The target is the ribosomal processing cysteine protease Prp.

Target sequence: MIEIYETSTSLAVNGHANAGVKGESVPCEAVTAMINMFVMGADHYQNIEYELESGHFYINTKQIVYVCDPILKALKLGLQSVAEAYPEYISYEKA

Starting nanobody, numbered sequentially along the chain: QVQLQESGGGLVQPGGSLRLSCAASGFKFSAFTMGWFRQAPGKEREFVAASTSSGSTTNYADSVKGRFTISTDNAKNTVYLQMNSLNSGDTAVYYCAATLSKFLYYSNPDYYDYWGQGTQVTVSS

The predicted pose of the binder on its target:
């Protein structure tokens, strides 16, 4: 299960889809691609601090400068979209 | 709703021990790093200890290393702080807190989203 958490100050993505079951790697790959796109895109405009390791992504969103706000919004919308498309594998919680 | 509730505070003599507990609800405990902070009267809230929910990463303030031990029980959604060799400098209100950060921001109270109400620890001769 991939679990996405949004708070007023942060965005986190934790866990893995069940590897080795046909079709389950696609949700994990989609999430990974969106995180990488965000990191590379935001890094073009500012130095960003984030945590990234196997099964874990965390960013404090208060650090995001104005020009990167659309990039962060795109990440959030994309993550929400895949959570809606793959509810058995991905959850999105806004706290 | 998210709730963090500390317990186990009290009055203790110098050299004594206490064990604090913090019961968590309203969020997936396994996703969070749990921290302990403390605040003495007239002072800023200071970092004491933090642990990932799995216990895989633990961190301590220098002033408590070797005396305090943080631990977790995922089955009970609970984090503990074992405090040994207490002295008057440990007198404070102790707060439990939770963050989604695992390793960059564990000692900074500004990066914790959820906080308990605190439990008083008093060390007096």
């Amino acid at each position: 299960m991939i679990e996405i958490y949004e708070t007023s100050t942060s965005l986190a993505v934790n866990g893995h889809a069940n590897a080795g079951v046909k079709g389950e790697s696609v949700p994990c790959e989609a999430v990974t691609a969106m995180i990488n796109m965000f990191v590379m895109g935001a890094d073009h405009y500012q130095n960003i601090e984030y945590e990234l390791e196997s099964g874990h992504f965390y960013i404090n969103t208060k650090q995001i400068v104005y020009v990167c706000d659309p990039i962060l919004k795109a990440l959030k919308l994309g993550l929400q979209s895949v959570a809606e498309a793959y509810p058995e594998y991905i959850s999105y919680e806004k706290a | 709703q998210v709730q963090l509730q500390e317990s186990g505070g009290g009055l203790v003599q110098p050299g004594g021990s206490l064990r604090l507990s913090c019961a968590a609800s309203g969020f997936k405990f396994s996703a969070f790093t749990m921290g302990w902070f403390r605040q003495a009267p007239g002072k800023e809230r200071e970092f004491v200890a933090a642990s990932t929910s799995s216990g895989s990463t633990t961190n301590y303030a220098d002033s408590v290393k070797g005396r305090f031990t943080i631990s977790t029980d995922n089955a009970k959604n609970t984090v503990y702080l074992q405090m040994n060799s207490l002295n008057s400098g440990d007198t404070a209100v102790y707060y439990c807190a939770a963050t989604l950060s695992k390793f960059l921001y564990y000692s900074n109270p500004d990066y914790y989203d959820y906080w308990g109400q605190g439990t008083q620890v008093t060390v007096s001769s």

All structures and binding effects here are computed rather than measured, and they may be mistaken.

The first round applies Ala31→Arg/Leu100→Asn to the starting nanobody, which serves as the reference. Ala31, in CDR1, rests against the target's Tyr5, while Leu100, in CDR3, lies on the target's Tyr5, Ala12 and Tyr58. Predicted binding is sharply reduced, and the variant cannot be placed reliably on the target. A polar amide probably suits this nonpolar patch poorly, although the bulky arginine may share the blame.

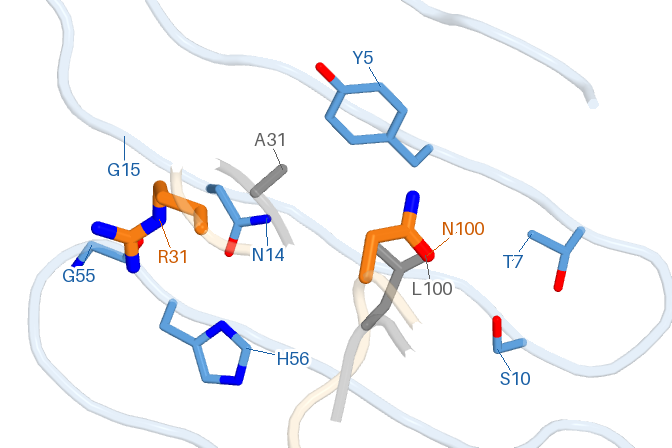
Leu100→Asn/Ala31→Arg overlaid on the reference pose near target Tyr5, Thr7 and Asn14, with old side chains in gray, new ones in orange and target residues in blue. Throughout, dashed lines are the polar contacts of just the one model drawn; the text follows the consensus of the predictions, so the two can differ.

Round two makes the changes Ala31→Lys/Phe103→Val. Ala31 touches the target's Tyr5, and Phe103, in CDR3, lies against the target's Glu51 and Glu53 while its backbone hydrogen-bonds to Glu51. The calculation strongly disfavors the pair and finds no dependable binding geometry. Valine may be too short to cover the glutamate side chains, or lysine too long for the alanine's place.

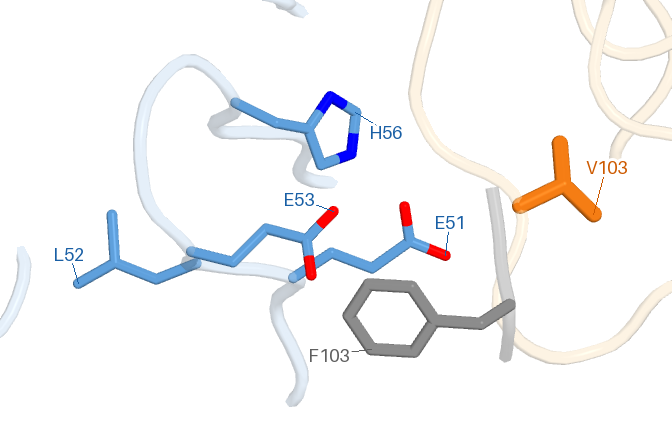
Phe103→Val superimposed on the reference pose beside target Glu51, Glu53 and His56.

Round three tests Tyr111→Ser, at a CDR3 position whose ring leans on the target's Asn60. The predicted effect is negative, and the binder's placement becomes uncertain. Serine keeps a hydroxyl but gives up the ring, which suggests that the broad surface matters, either for covering Asn60 or for supporting the loop.

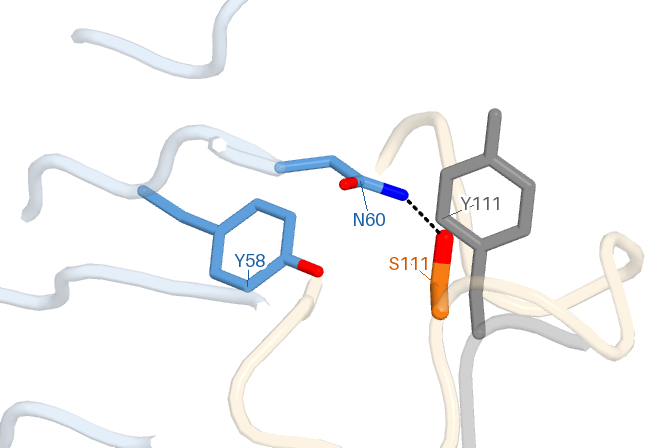
Tyr111→Ser with target Tyr58 and Asn60.

In round four the changes are Leu100→Phe/Leu104→Val. Leu100 occupies the target's Tyr5, Ala12 and Tyr58 patch, and Leu104, also in CDR3, meets the target's Glu51 with both packing and a backbone hydrogen bond. Predicted binding is greatly reduced, with no trustworthy model of the complex. Both replacements are hydrophobic, so shape is the likelier problem: phenylalanine is wider than leucine, and valine branches closer to the backbone.

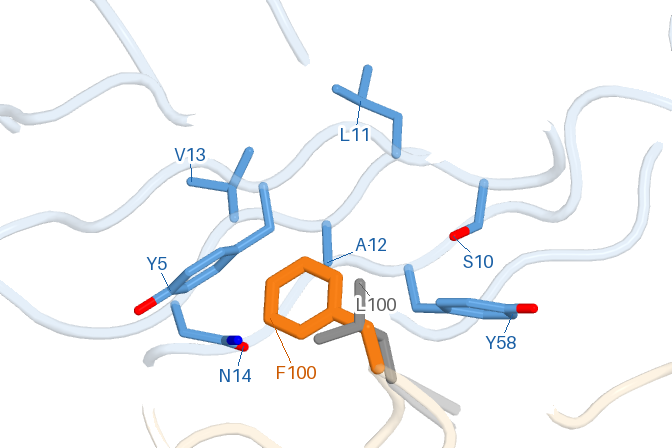
Leu100→Phe set onto the reference pose among target Tyr5, Ala12 and Tyr58.

Round five pairs Ser101→Asn/Phe103→Leu. In CDR3, Ser101 hydrogen-bonds to the target's Glu51 and sits against its Tyr58, while Phe103 spans its Glu51 and Glu53. The predicted effect is strongly negative, and no clear pose emerges. Asparagine can also donate a hydrogen bond, but it may not fit where a small hydroxyl does, and leucine lacks the flat face of the ring it replaces.

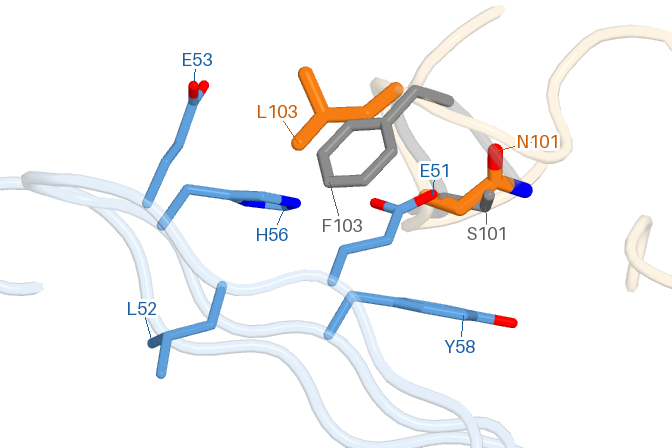
Phe103→Leu/Ser101→Asn near target Glu51, Glu53 and Tyr58.

Round six introduces Phe103→Val/Tyr105→Arg. Phe103 covers the target's Glu51 and Glu53, and Tyr105, further along CDR3, hydrogen-bonds to the target's Glu49 and lies against its Tyr58. This combination is heavily disfavored by the calculation, which leaves the binding mode unresolved. Arginine might seem a natural partner for an acidic surface, but any attraction appears insufficient to offset the removal of two aromatic rings.

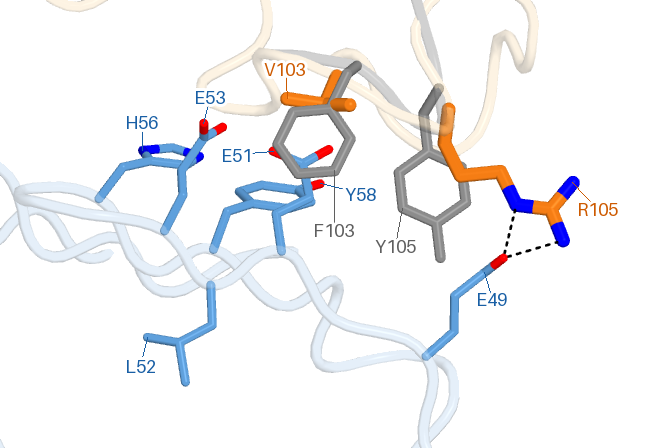
Phe103→Val/Tyr105→Arg beside target Glu49, Glu51, Glu53 and Tyr58.

Next comes Phe103→Pro/Asp113→Met, in round seven. Phe103 makes one of the backbone hydrogen bonds to the target's Glu51, and Asp113, late in CDR3, hydrogen-bonds to the target's Thr7 and Thr9. Predicted binding is much reduced, and the nanobody has no well-defined position. Each change plausibly removes a polar link, since proline has no backbone NH and methionine cannot stand in for a carboxylate among hydroxyls.

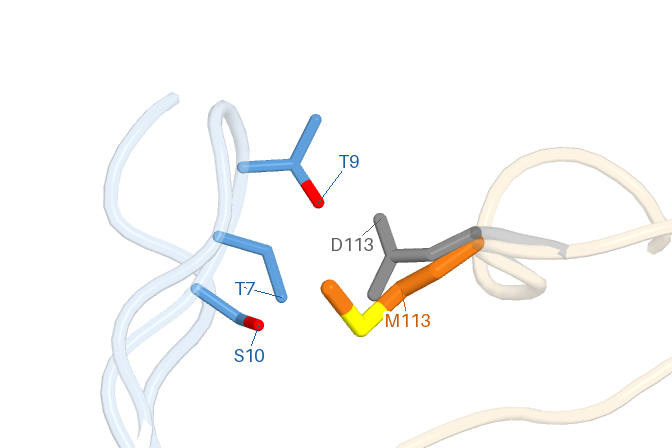
Asp113→Met overlaid on the reference pose by target Thr7, Thr9 and Ser10.

Round eight combines Leu100→Lys/Lys102→Tyr. Leu100 contacts the target's Ala12 and two tyrosines, while Lys102, in CDR3, lies along the target's His56 and bonds to its Glu51 through the backbone. The predicted effect is negative by a wide margin, without a credible pose. The pair moves a positive charge onto a largely nonpolar patch and away from a position near Glu51, and either step could be costly.

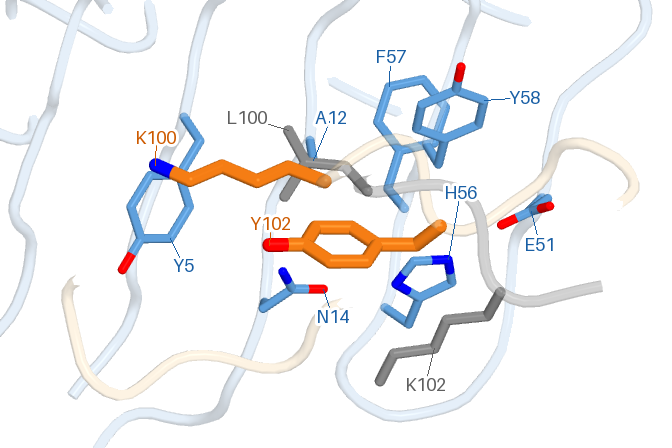
Lys102→Tyr/Leu100→Lys superimposed on the reference pose near target Tyr5, Glu51, His56 and Tyr58.

Round nine brings Leu100→Tyr/Ser101→Thr, at neighboring residues that both touch the target's Tyr58, with the serine also bonded to its Glu51. The calculation strongly disfavors the variant and cannot settle on how it docks. Threonine retains the hydroxyl, so crowding from its extra methyl group or from the new ring at 100 is a reasonable guess.

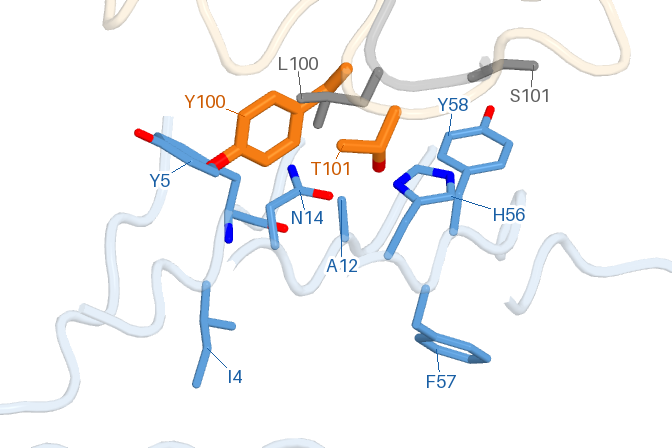
Leu100→Tyr/Ser101→Thr set onto the reference pose near target Tyr5, Ala12 and Tyr58.

Round ten takes Leu100→Phe by itself, replacing the aliphatic contact with the target's Tyr5, Ala12 and Tyr58. Predicted binding is reduced, and the pose is again uncertain. A rigid ring apparently fits this site less well than leucine, despite the aromatic neighbors. The loss is milder than in round four, hinting that Leu104→Val carried a cost of its own.

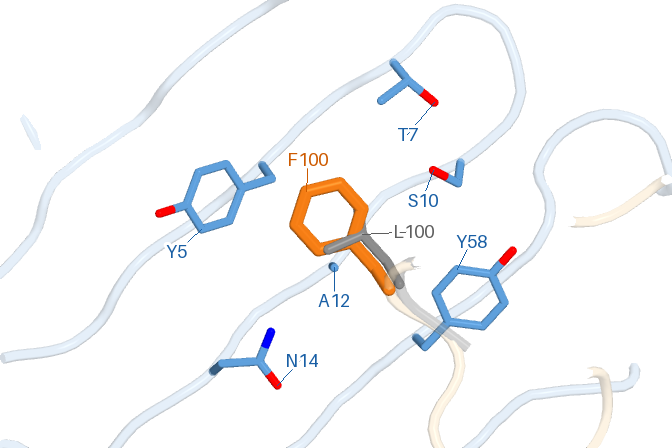
Leu100→Phe among target Tyr5, Ala12 and Tyr58.

Round eleven examines Phe103→Pro alone, where the original residue packs against the target's Glu51 and Glu53 and bonds to Glu51 through its backbone. The predicted effect is strongly negative, with no reliable placement. This change is thus enough for a large loss without any alteration at 113. Proline removes the ring and the backbone NH while restricting the loop, and these effects cannot be separated here.

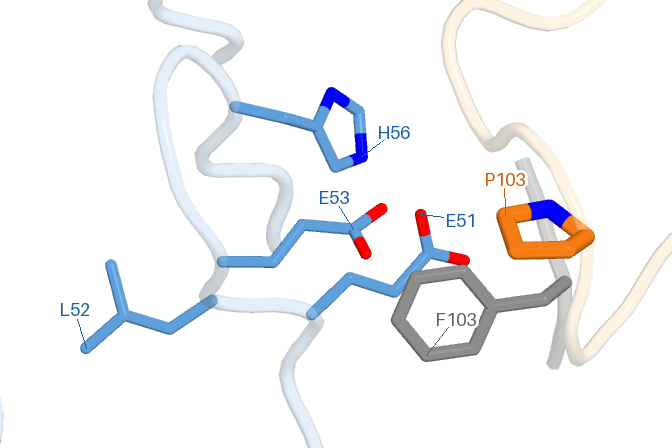
Phe103→Pro next to target Glu51, Glu53 and His56.

In round twelve, Leu100→Tyr/Asp113→Met alters both the contact with the target's Tyr5, Ala12 and Tyr58 and the hydrogen bonds to its Thr7 and Thr9. Predicted binding is severely reduced, and the modelled arrangement is too uncertain to interpret. An oversized ring and a missing carboxylate are both plausible causes.

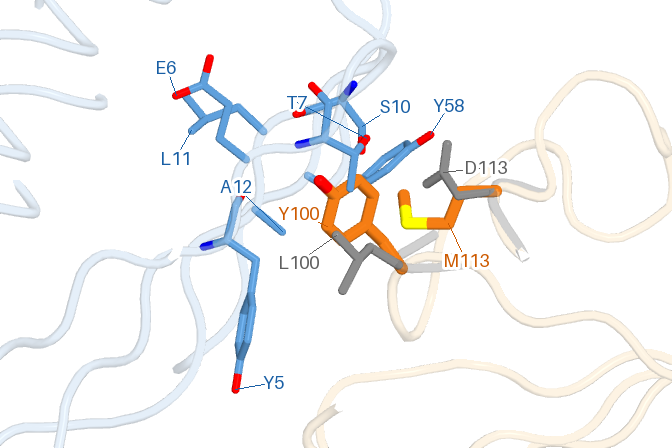
Leu100→Tyr/Asp113→Met overlaid on the reference pose near target Tyr5, Thr7, Ser10 and Tyr58.

Round thirteen tries Leu100→Phe/Tyr105→Phe. Both original residues touch the target's Tyr58, and Tyr105 also hydrogen-bonds to its Glu49. The pair is disfavored by the calculation, though this time a pose can be read. Phe100 meets the same three target residues as leucine did, and Phe105 lies against the target's Glu49, Tyr50, Glu51 and Tyr58 but loses the hydrogen bond. Because Leu100→Phe is unfavorable alone, the loss cannot be pinned on the missing hydroxyl.

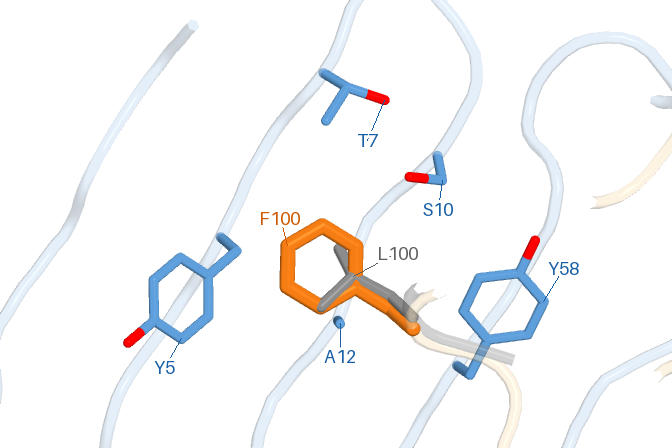
Leu100→Phe with target Tyr5, Thr7, Ala12 and Tyr58.

Round fourteen makes the changes Leu100→Asn/Ser101→Asn, replacing the leucine on the target's Tyr5, Ala12 and Tyr58 and the serine bonded to its Glu51. The predicted effect is large and negative, and no convincing complex results. Each asparagine has already appeared in a poorly performing pair, consistent with a need for nonpolar surface at 100 and compactness at 101, though neither is tested alone.

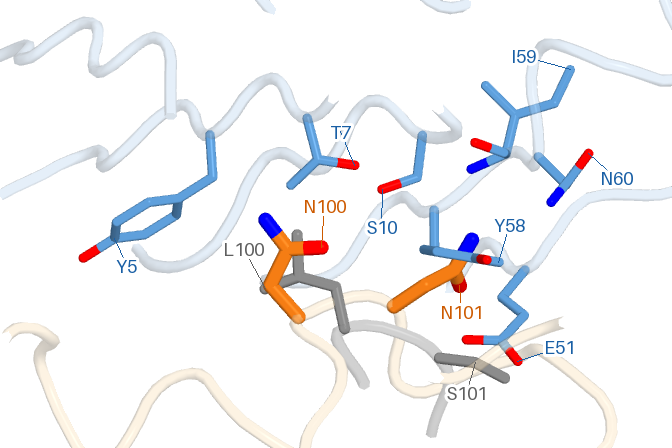
Leu100→Asn/Ser101→Asn superimposed on the reference pose near target Tyr5, Glu51 and Tyr58.

Round fifteen substitutes Leu100→Met, again at the target's Tyr5, Ala12 and Tyr58 patch. Predicted binding is improved, and this variant becomes the reference. Methionine keeps all three contacts and also reaches the target's Ser10 and Leu11. Elsewhere in the binder, Phe32 now meets target Tyr5 as Ala31 loses it, Lys102 hydrogen-bonds to target Asn14, and Tyr114 rests on target Thr7. A flexible, unbranched, nonpolar chain probably adapts to this strand surface better than leucine, a ring or a polar group.

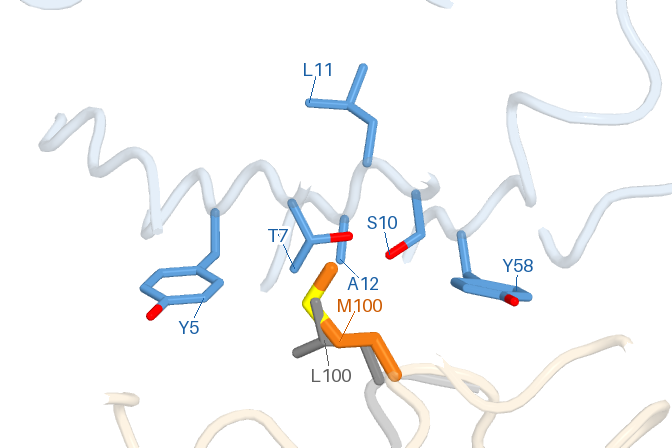
Leu100→Met among target Tyr5, Ser10, Leu11, Ala12 and Tyr58.

Round sixteen adds Asp113→Glu/Tyr114→Phe to the Met100 design. In that reference, Asp113 hydrogen-bonds to the target's Thr7, Thr9 and Ser10, and its CDR3 neighbor Tyr114 lies against Thr7. The predicted effect is positive, so both changes pass into the reference. Glu113 keeps the bonds to Thr7 and Ser10 but drops the one to Thr9, and Phe114 only grazes Thr7. These contacts do not explain the gain, and neither change can be credited separately.

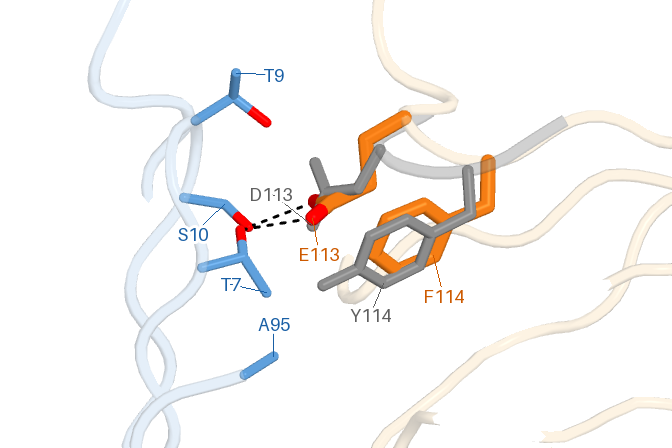
Asp113→Glu/Tyr114→Phe near target Thr7, Thr9, Ser10 and Ala95.

Round seventeen applies Phe27→Trp/Glu113→Asp. Phe27, in CDR1, just brushes the target's Tyr5, while Glu113 bonds to its Thr7 and Ser10. The calculation favors the pair, which is carried forward. Trp27 spreads across the target's Tyr5, Thr7, Glu93, Lys94 and Ala95, and Asp113 regains the bond to Thr9. The binder's Lys28 and Phe32 lose contact with target Tyr5, but Lys28 gains packing on target Glu3, and Leu104 and Tyr105 engage target Glu49. The larger ring plausibly covers surface that phenylalanine could not reach, although the restored aspartate may contribute too.

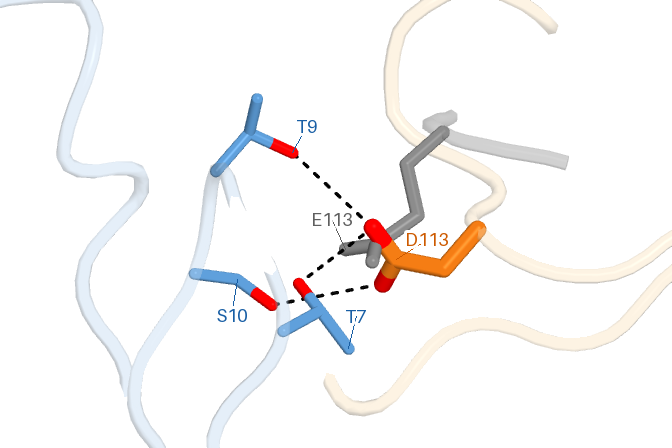
Glu113→Asp beside target Thr7, Thr9 and Ser10.

The best design overall carries Phe27→Trp/Leu100→Met/Tyr114→Phe, with the original aspartate at 113. Its predicted binding is greatly improved over the start, and its interface is modelled with confidence.

Final sequence: QVQLQESGGGLVQPGGSLRLSCAASGWKFSAFTMGWFRQAPGKEREFVAASTSSGSTTNYADSVKGRFTISTDNAKNTVYLQMNSLNSGDTAVYYCAATMSKFLYYSNPDYYDFWGQGTQVTVSS

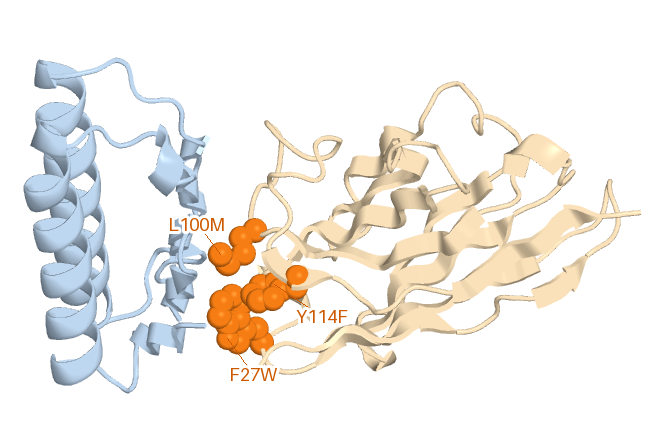
The whole final complex, with the target in pale blue, the binder in pale orange and the side chains that differ from the start as orange spheres.

The predictions favor a binder that covers the target's strands with well-fitted nonpolar groups and meets the bordering polar residues with hydrogen bonds. On the target's Tyr5, Ala12 and Tyr58, they favor a flexible hydrophobic side chain at binder position 100, methionine above leucine. Toward the target's C terminus, the favored design places a broad tryptophan at 27 and phenylalanine at 114, though each arrived with another change. A carboxylate at 113 suits the target's Thr7, Thr9 and Ser10, and Lys28 keeps a salt bridge to its Glu3.

Around the target's Glu51, the predictions favor leaving binder residues 101 to 105 intact: a small hydroxyl at 101, backbone hydrogen bonds from 102 to 104, a ring at 103, and a tyrosine at 105 that reaches target Glu49. The ring of Tyr111 on target Asn60 is also worth keeping. The clearest things to avoid are phenylalanine at 100, proline at 103 and serine at 111. On the weaker evidence of paired changes, the predictions also discourage tyrosine or polar side chains at 100, long basic ones at 31, larger ones at 101, aliphatic ones at 103 and methionine at 113.